# Fitting a minibinder to the Nocardia head-to-tail stopper

The binder covers a patch of strands on the Nocardia head-to-tail stopper, bordered by loops rich in proline, glycine and aromatic residues.

Target sequence: MLPTPYTVVVSDYSERHTEAGRLVTEWTPRSQREPVYGWGPPQTSEPKIIGYDRLVVEVELLAPPTFSVKPNDRVRLGGSDYRVIGYAEDYTHGPFGFRPGVVVNLRRFEG

Starting minibinder, 87 residues: SDEPDITPEEIEELSRNPVVQRHPGLRRNVHILRIIMHEGAPEVLELKIRALEDMIRFLERNEPDARDAIRLLRRMLRRVRRRHRRQ

In silico complex, binder last:
């Protein structure tokens, strides 16, 4: 496996509905920091836009294949909080045992 | 250190290479190198080394005729290793 020189904090998104139907949302920080390869702006000169809502990706987080997040989870990196957009993009192919990891698309939120 | 171990021109050259483009694992490692290329901490240099070694090993096994890509990666690896030794 490739070494992971950085760590980030992941906060898990959860929701439930009350008996009255009100949505209650919550972000719970994981107890362990998660190892990653690094992060940076998308590699193209044009904005990276994904999803039905056409959200602009501001940061691509590169992480090992065991890194698991879901839409609306939060990631704290570089001193800022980001929202996970969509599902992680998996570069893993085939049964050969080598799995280089995932790309997680992040967008800063005002919060 | 005073010299970059990986340059944007090298990343661009790898990114354009058709052999790299057709293998998701190679594209992935080039992506890693691009985002960390300006960093020089020892643990980052180790990641650069391992990513480059993995690419070379993959090409030698699966694309031995990709001589230009292998040559470029070996030059990059030599520079990263030299910088790492100076740590």
């Amino acid at each position: 496996m490739l070494p992971t020189p950085y760590t980030v904090v992941v906060s898990d998104y959860s929701e439930r509905h009350t008996e009255a139907g009100r949505l209650v949302t919550e972000w719970t920080p994981r107890s362990q920091r998660e190892p990653v390869y690094g992060w940076g702006p998308p590699q193209t000169s044009e904005p990276k836009i994904i999803g039905y809502d056409r959200l602009v990706v501001e940061v691509e987080l590169l992480a090992p294949p065991t890194f698991s997040v879901k839409p609306n989870d939060r990631v704290r990196l570089g001193g800022s909080d980001y929202r996970v957009i969509g599902y992680a993009e998996d570069y893993t192919h085939g049964p050969f045992g080598f799995r280089p990891g995932v790309v997680v698309n992040l967008r800063r939120f005002e919060g | 250190s005073d010299e970059p171990d990986i340059t944007p021109e090298e990343i661009e050259e790898l990114s354009r290479n058709p052999v790299v483009q057709r293998h998701p694992g190679l594209r992935r490692n080039v992506h890693i190198l691009r985002i960390i290329m300006h960093e020089g901490a020892p643990e980052v240099l180790e990641l650069k080394i391992r990513a480059l070694e993995d690419m070379i090993r993959f090409l030698e096994r699966n694309e031995p005729d990709a001589r230009d890509a292998i040559r470029l990666l070996r030059r990059m690896l030599r520079r990263v290793r030299r910088r790492h030794r100076r740590q």

Every structure here, and every verdict on binding, is computed rather than measured.

At the start, the binder's helix 3 lays H31, I32 and I35 across the target's strands, while helix 4 sets E43, V44, L47 and R50 against the target's N-terminal stretch. Each step applies one or more swaps to the incumbent, the best design so far.

## H31F

What would you expect from H31F in helix 3? Much weaker predicted binding. Histidine hydrogen-bonds to target E60 and Y91, which phenylalanine cannot do. The new ring touches target L62, Y91 and P100 through V103, but the binder sits differently, suggesting that the polar contacts help position it.

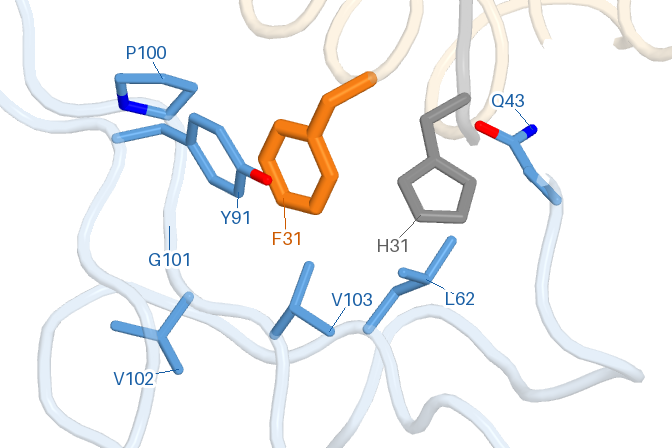
H31F near target L62, Y91 and V103, with the old side chain gray, the new one orange and target residues blue. Each close-up shows one of several predicted models, with close polar atoms joined by dashes; only those that persist from model to model count as bonds in the text.

## I36H/D54P

Is I36H/D54P affinity-enhancing, reducing or neutral? Strongly reducing, by prediction. Binder H36 gains a hydrogen bond to the backbone of target Y37, but binder H31 loses its bonds to target E60 and Y91. Proline may also distort helix 4, though neither swap is tested alone.

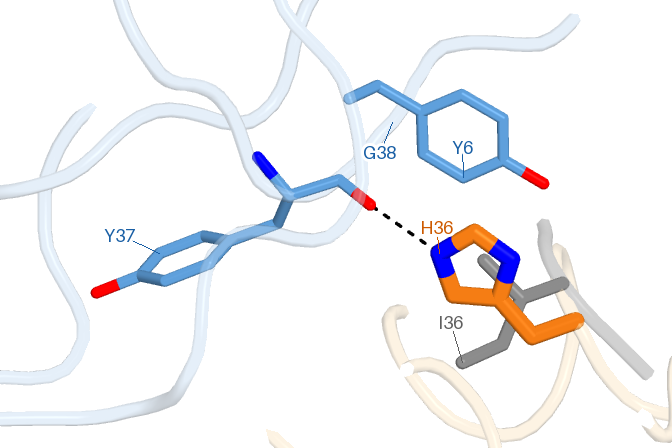
I36H beside target Y6, Y37 and G38.

## P24T/H31T

What is the binding outcome of P24T/H31T in helix 3? A large predicted reduction. The swaps remove a proline resting on target H93 and the histidine bonded to target E60. Threonine may be too short to replace that histidine, but the variant has no reliable pose to inspect.

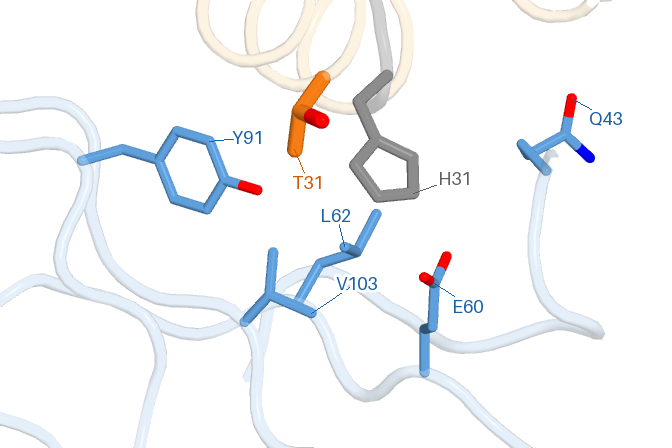
H31T with target Q43, E60, L62 and Y91.

## E39A/L47M

Could E39A/L47M weaken the interaction? Yes, it is predicted to do so severely. The binder's loop residue E39 only grazes target Y6, whereas its L47 nestles among target L2, P3, P5 and Y37. That makes the leucine the likelier loss, although the variant cannot be placed with confidence.

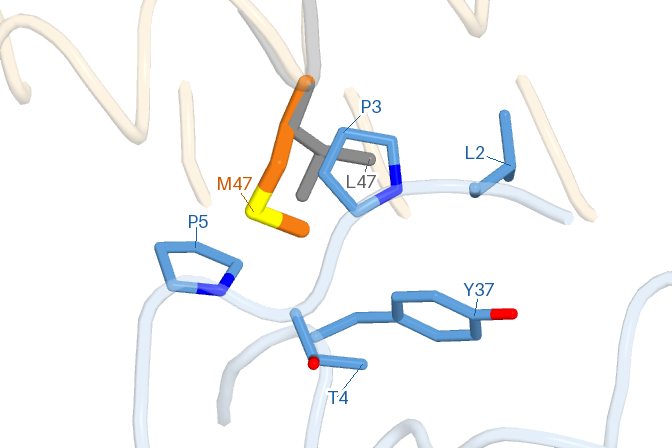
L47M laid onto the earlier design's pose, near target L2, P3, P5 and Y37.

## N29Y

How is binding affected by N29Y in helix 3? Positively, the prediction says. Asparagine hardly reaches target L2, while tyrosine lies against L2, F98 and P100. Covering these nonpolar residues plausibly outweighs the loss of binder H31's hydrogen bond to target Y91. N29Y is carried forward.

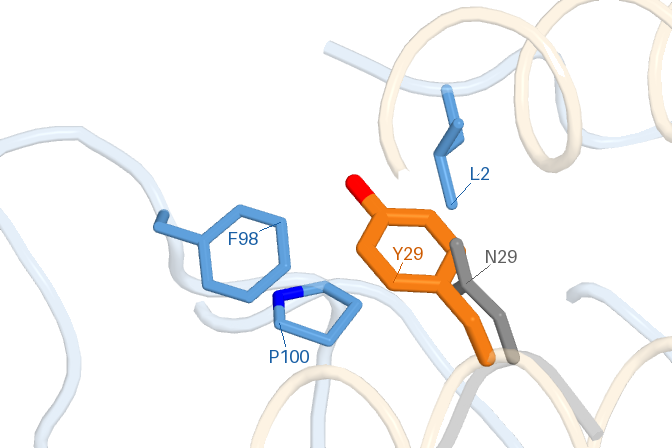
N29Y among target L2, F98 and P100.

## H31K

What should happen if the new incumbent takes H31K? Expect much weaker binding. Lysine trades the hydrogen bond to target E60 for a salt bridge, keeps contact with L62 and leaves Q43. The charge pairing looks suitable, so the contacts do not readily explain the drop.

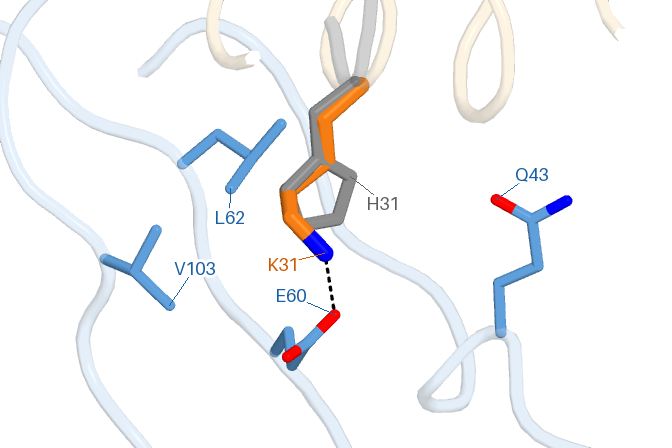
H31K with target Q43, E60 and L62.

## E39Q

Does E39Q enhance, reduce or preserve affinity? It roughly preserves predicted affinity. In the binder's loop, glutamine hydrogen-bonds to target Y6, which glutamate only brushed. Such a bond may do little more than replace one to water. The incumbent keeps E39.

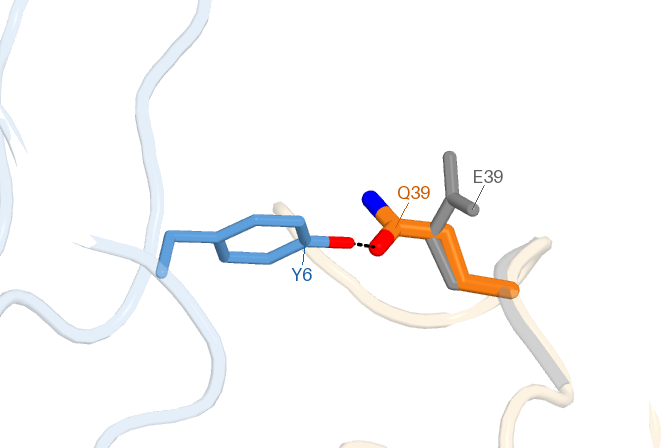
E39Q next to target Y6.

## R28Y/L47I

What comes of R28Y/L47I? A large fall in predicted binding. In helix 3, binder R28 touches target P100 and V103; tyrosine also reaches Y37, L62 and Y91 and hydrogen-bonds to the backbone of A63 and V102. In helix 4, isoleucine loses leucine's contacts with target L2 and Y37. Its branching near the backbone may fit poorly, but the two effects are not separated.

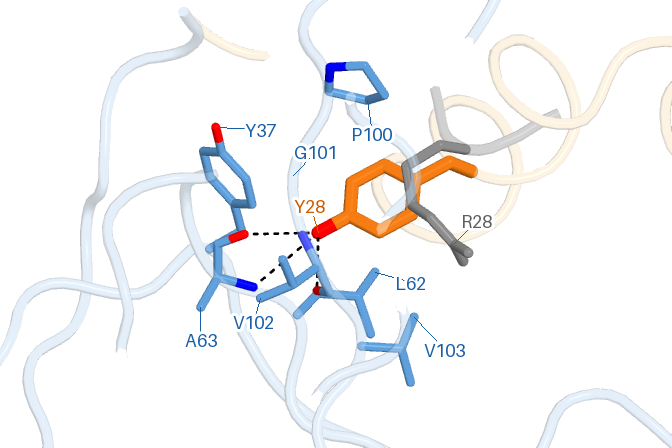
R28Y with target Y37, L62, A63 and V102.

## I32Y/F58D

Might I32Y/F58D loosen the complex? Yes, modelled binding is far weaker. Binder Y32 keeps isoleucine's contacts with target Y37 and L62 and adds L2, while binder D58 puts a charge where a ring met target F98. Crowding at the strands or carboxylate against a nonpolar surface could each be responsible.

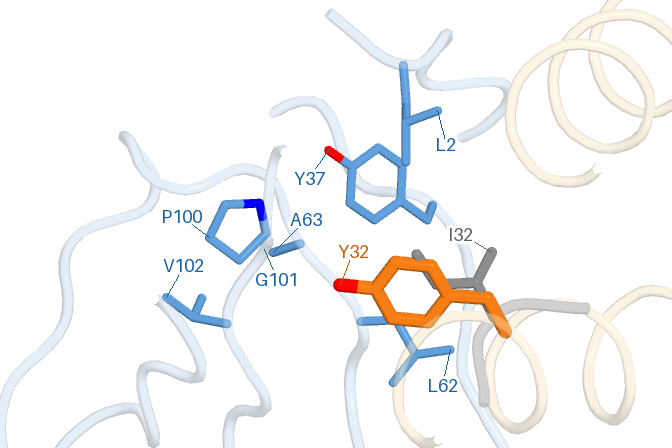
I32Y near target L2, Y37 and L62.

## R28Y/R61E

How does binding respond to R28Y/R61E? It is predicted to improve, and both swaps join the incumbent. Binder Y28 again reaches beyond arginine's contacts, packing among target Y37, L62 and Y91 and bonding to the backbone of A63 and V102. Position 61 in helix 4 has no lasting contact before or after. Tyrosine is therefore the likelier contributor, which casts suspicion on L47I in the earlier pair.

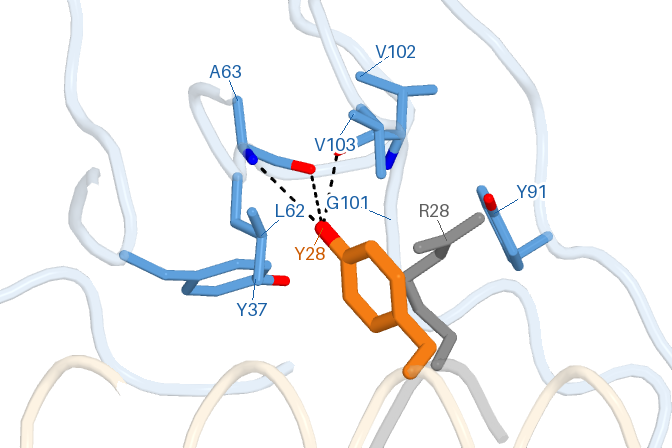
R28Y among target Y37, L62, A63, Y91 and V102.

## N62A

What would you anticipate from N62A in helix 4? Expect roughly unchanged binding. Alanine rests on target F96, which asparagine only skimmed, but a methyl group probably buries too little to matter. The swap is not kept.

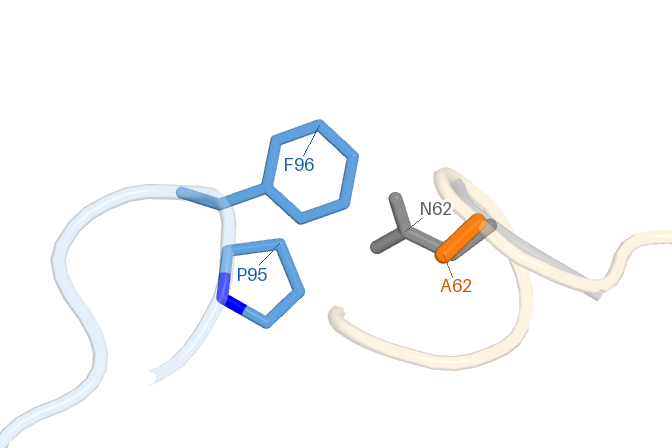
N62A beside target P95 and F96.

## Y28L/I36F/E61I

Would you class Y28L/I36F/E61I as enhancing, reducing or neutral? Computed affinity is sharply reduced. Binder L28 loses tyrosine's backbone hydrogen bonds and its contacts with target Y37, V102 and V103. Binder F36 packs against target Y6, Y37 and G38, and binder I61 meets target F96, so added nonpolar contact is evidently no guarantee of a gain.

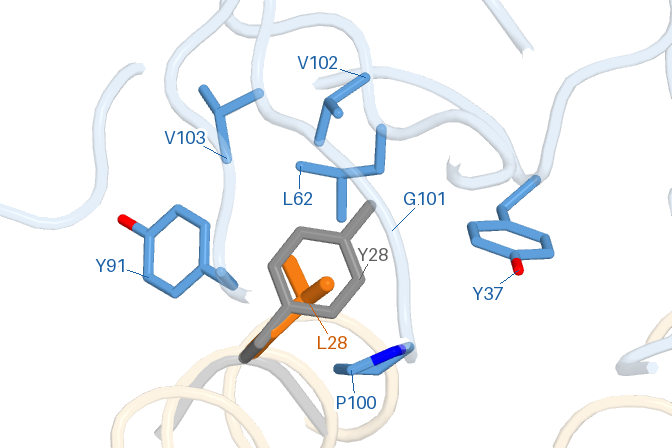
Y28L with target Y37, L62, Y91 and P100.

## G25Y/Y28K/H31K

What results from G25Y/Y28K/H31K, all in helix 3? A steep predicted loss of binding, with no trustworthy pose. Lysine may be ill suited to the largely nonpolar pocket that binder Y28 fills, and a bulky ring may lack room where binder G25 made no stable contact.

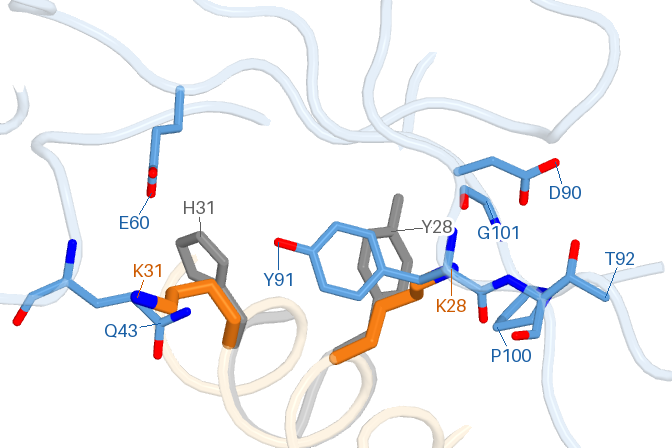
Y28K and H31K laid onto the earlier design's pose, near target E60, Y91 and P100.

## G25S/H31K/L73A

Could G25S/H31K/L73A weaken the interaction? Unlikely; it is predicted to strengthen it, and all three swaps are carried forward. Unlike glycine, binder S25 hydrogen-bonds to the backbone of target F98 and touches P100. Binder K31 forms a salt bridge with target E60 and lies against Y91 and V103, where histidine lay against Q43 and L62. Position 73, in helix 5, makes no lasting contact either way.

H31K alone fared badly earlier, so its value seems to depend on its neighbours; no single swap can claim this gain.

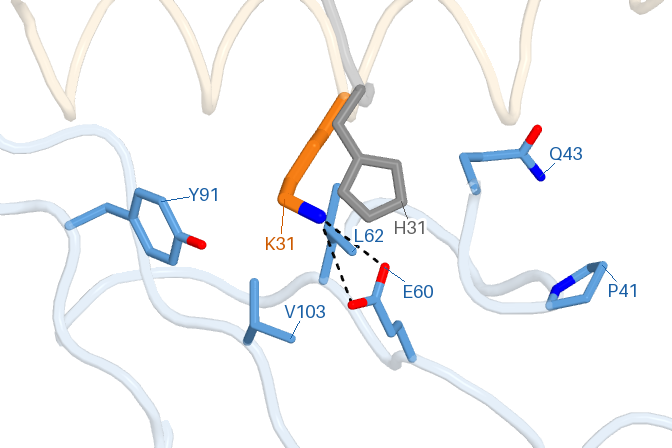
H31K with target E60, Y91 and V103.

## Y28W/K31H

How is binding affected by Y28W/K31H? Negatively, in the prediction. Binder W28 reaches target L2 but lacks tyrosine's hydroxyl and its bonds to the target backbone. Binder H31 returns to a hydrogen bond with target E60 in place of the salt bridge. Either loss could matter.

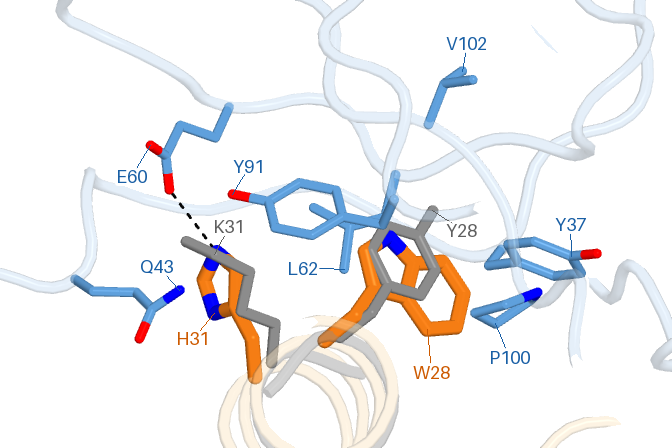
Y28W and K31H near target Y37, E60, L62 and V102.

## Y28V/E43Y/R50F

What would you expect of Y28V/E43Y/R50F? Weaker predicted binding. The small binder V28 retains only target Y91 and P100, probably leaving the pocket underfilled. In helix 4, Y43 touches target P5 as glutamate did, while F50 stays on target P3 but loses arginine's hydrogen bond to the backbone of target M1.

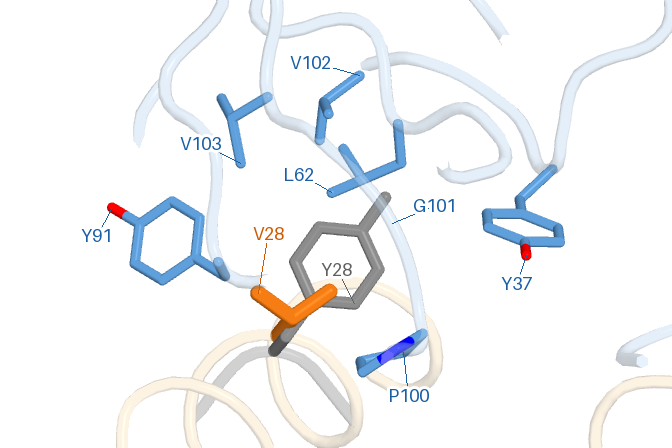
Y28V with target Y37, L62, Y91 and P100.

## R34E/E46I

Is R34E/E46I a gain, a loss or neutral? About neutral for predicted affinity. Binder position 34 leans on the uncharged target Q43 with either charge, and binder I46 draws back from target P3, which glutamate touched. Both positions appear tolerant, and the incumbent stays.

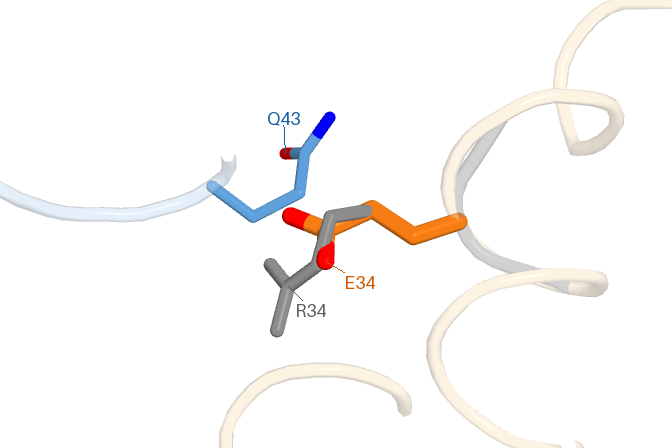
R34E beside target Q43.

## Y28L/Y29I/R34K

What is the binding outcome of Y28L/Y29I/R34K? No meaningful predicted shift, so the incumbent stands. Binder L28 gives up the backbone hydrogen bonds, I29 moves from target L2 and P100 to F98, and binder K34 stays on target Q43. A new hydrogen bond from binder H23 to target H93 may compensate. Y28 is thus not indispensable, and Y28L alone need not explain the earlier triple's decline.

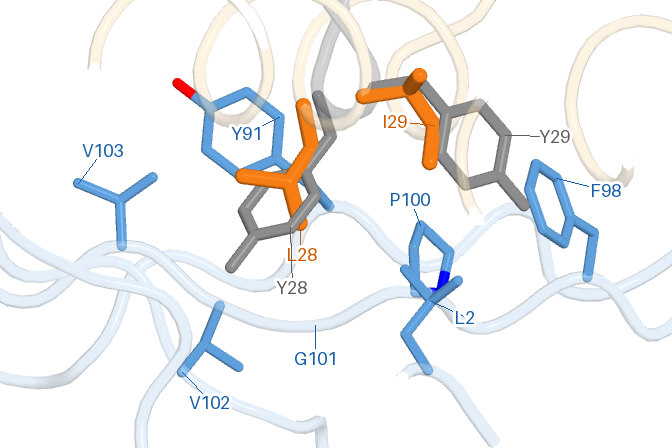
Y28L and Y29I near target L2, Y91, F98 and P100.

## The resulting design

The best design carries G25S/R28Y/N29Y/H31K/R61E/L73A. It is predicted to bind far better than the start, and its interface is modelled with confidence.

Final sequence: SDEPDITPEEIEELSRNPVVQRHPSLRYYVKILRIIMHEGAPEVLELKIRALEDMIRFLEENEPDARDAIRLARRMLRRVRRRHRRQ

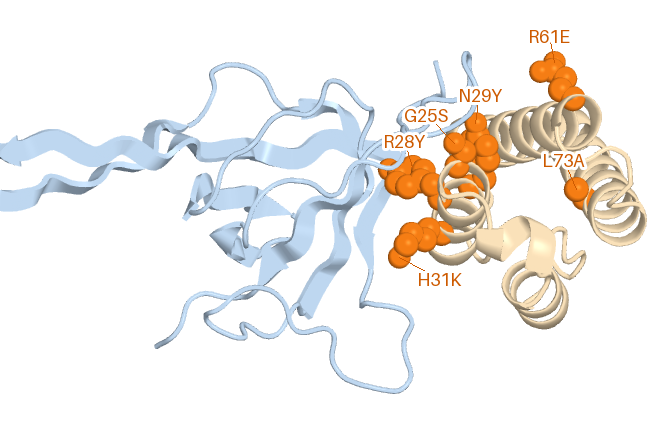
The whole final complex, with the target pale blue, the binder pale orange and side chains that differ from the start as orange spheres.

## What this target wants

The predictions favor a helix 3 that combines nonpolar packing with well-placed polar groups. Tyrosine at binder position 28 fills the pocket around target Y37, L62 and Y91 while bonding to the backbone. Tyrosine at 29 covers target L2 and P100, the only gain shown by a lone swap. Binder position 31 favors a partner for target E60: histidine, or lysine in the company of binder S25 and Y28. Binder I32 and I35 supply aliphatic packing on the strands.

On helix 4, the favored design keeps L47 against target P3, P5 and Y37, R50 bonded to the target's N-terminal backbone, and F58 against target P95 and F98. Binder positions 34, 39, 46 and 62 tolerate the swaps tried.

The predictions disfavor phenylalanine at binder position 31. With less certainty, since these came in combinations, they also argue against threonine at 31, lysine, valine or tryptophan at 28, replacing L47, proline at 54, and a charge facing target F98. Above all, they favor judging each swap in its setting, because a new contact does not ensure stronger predicted binding.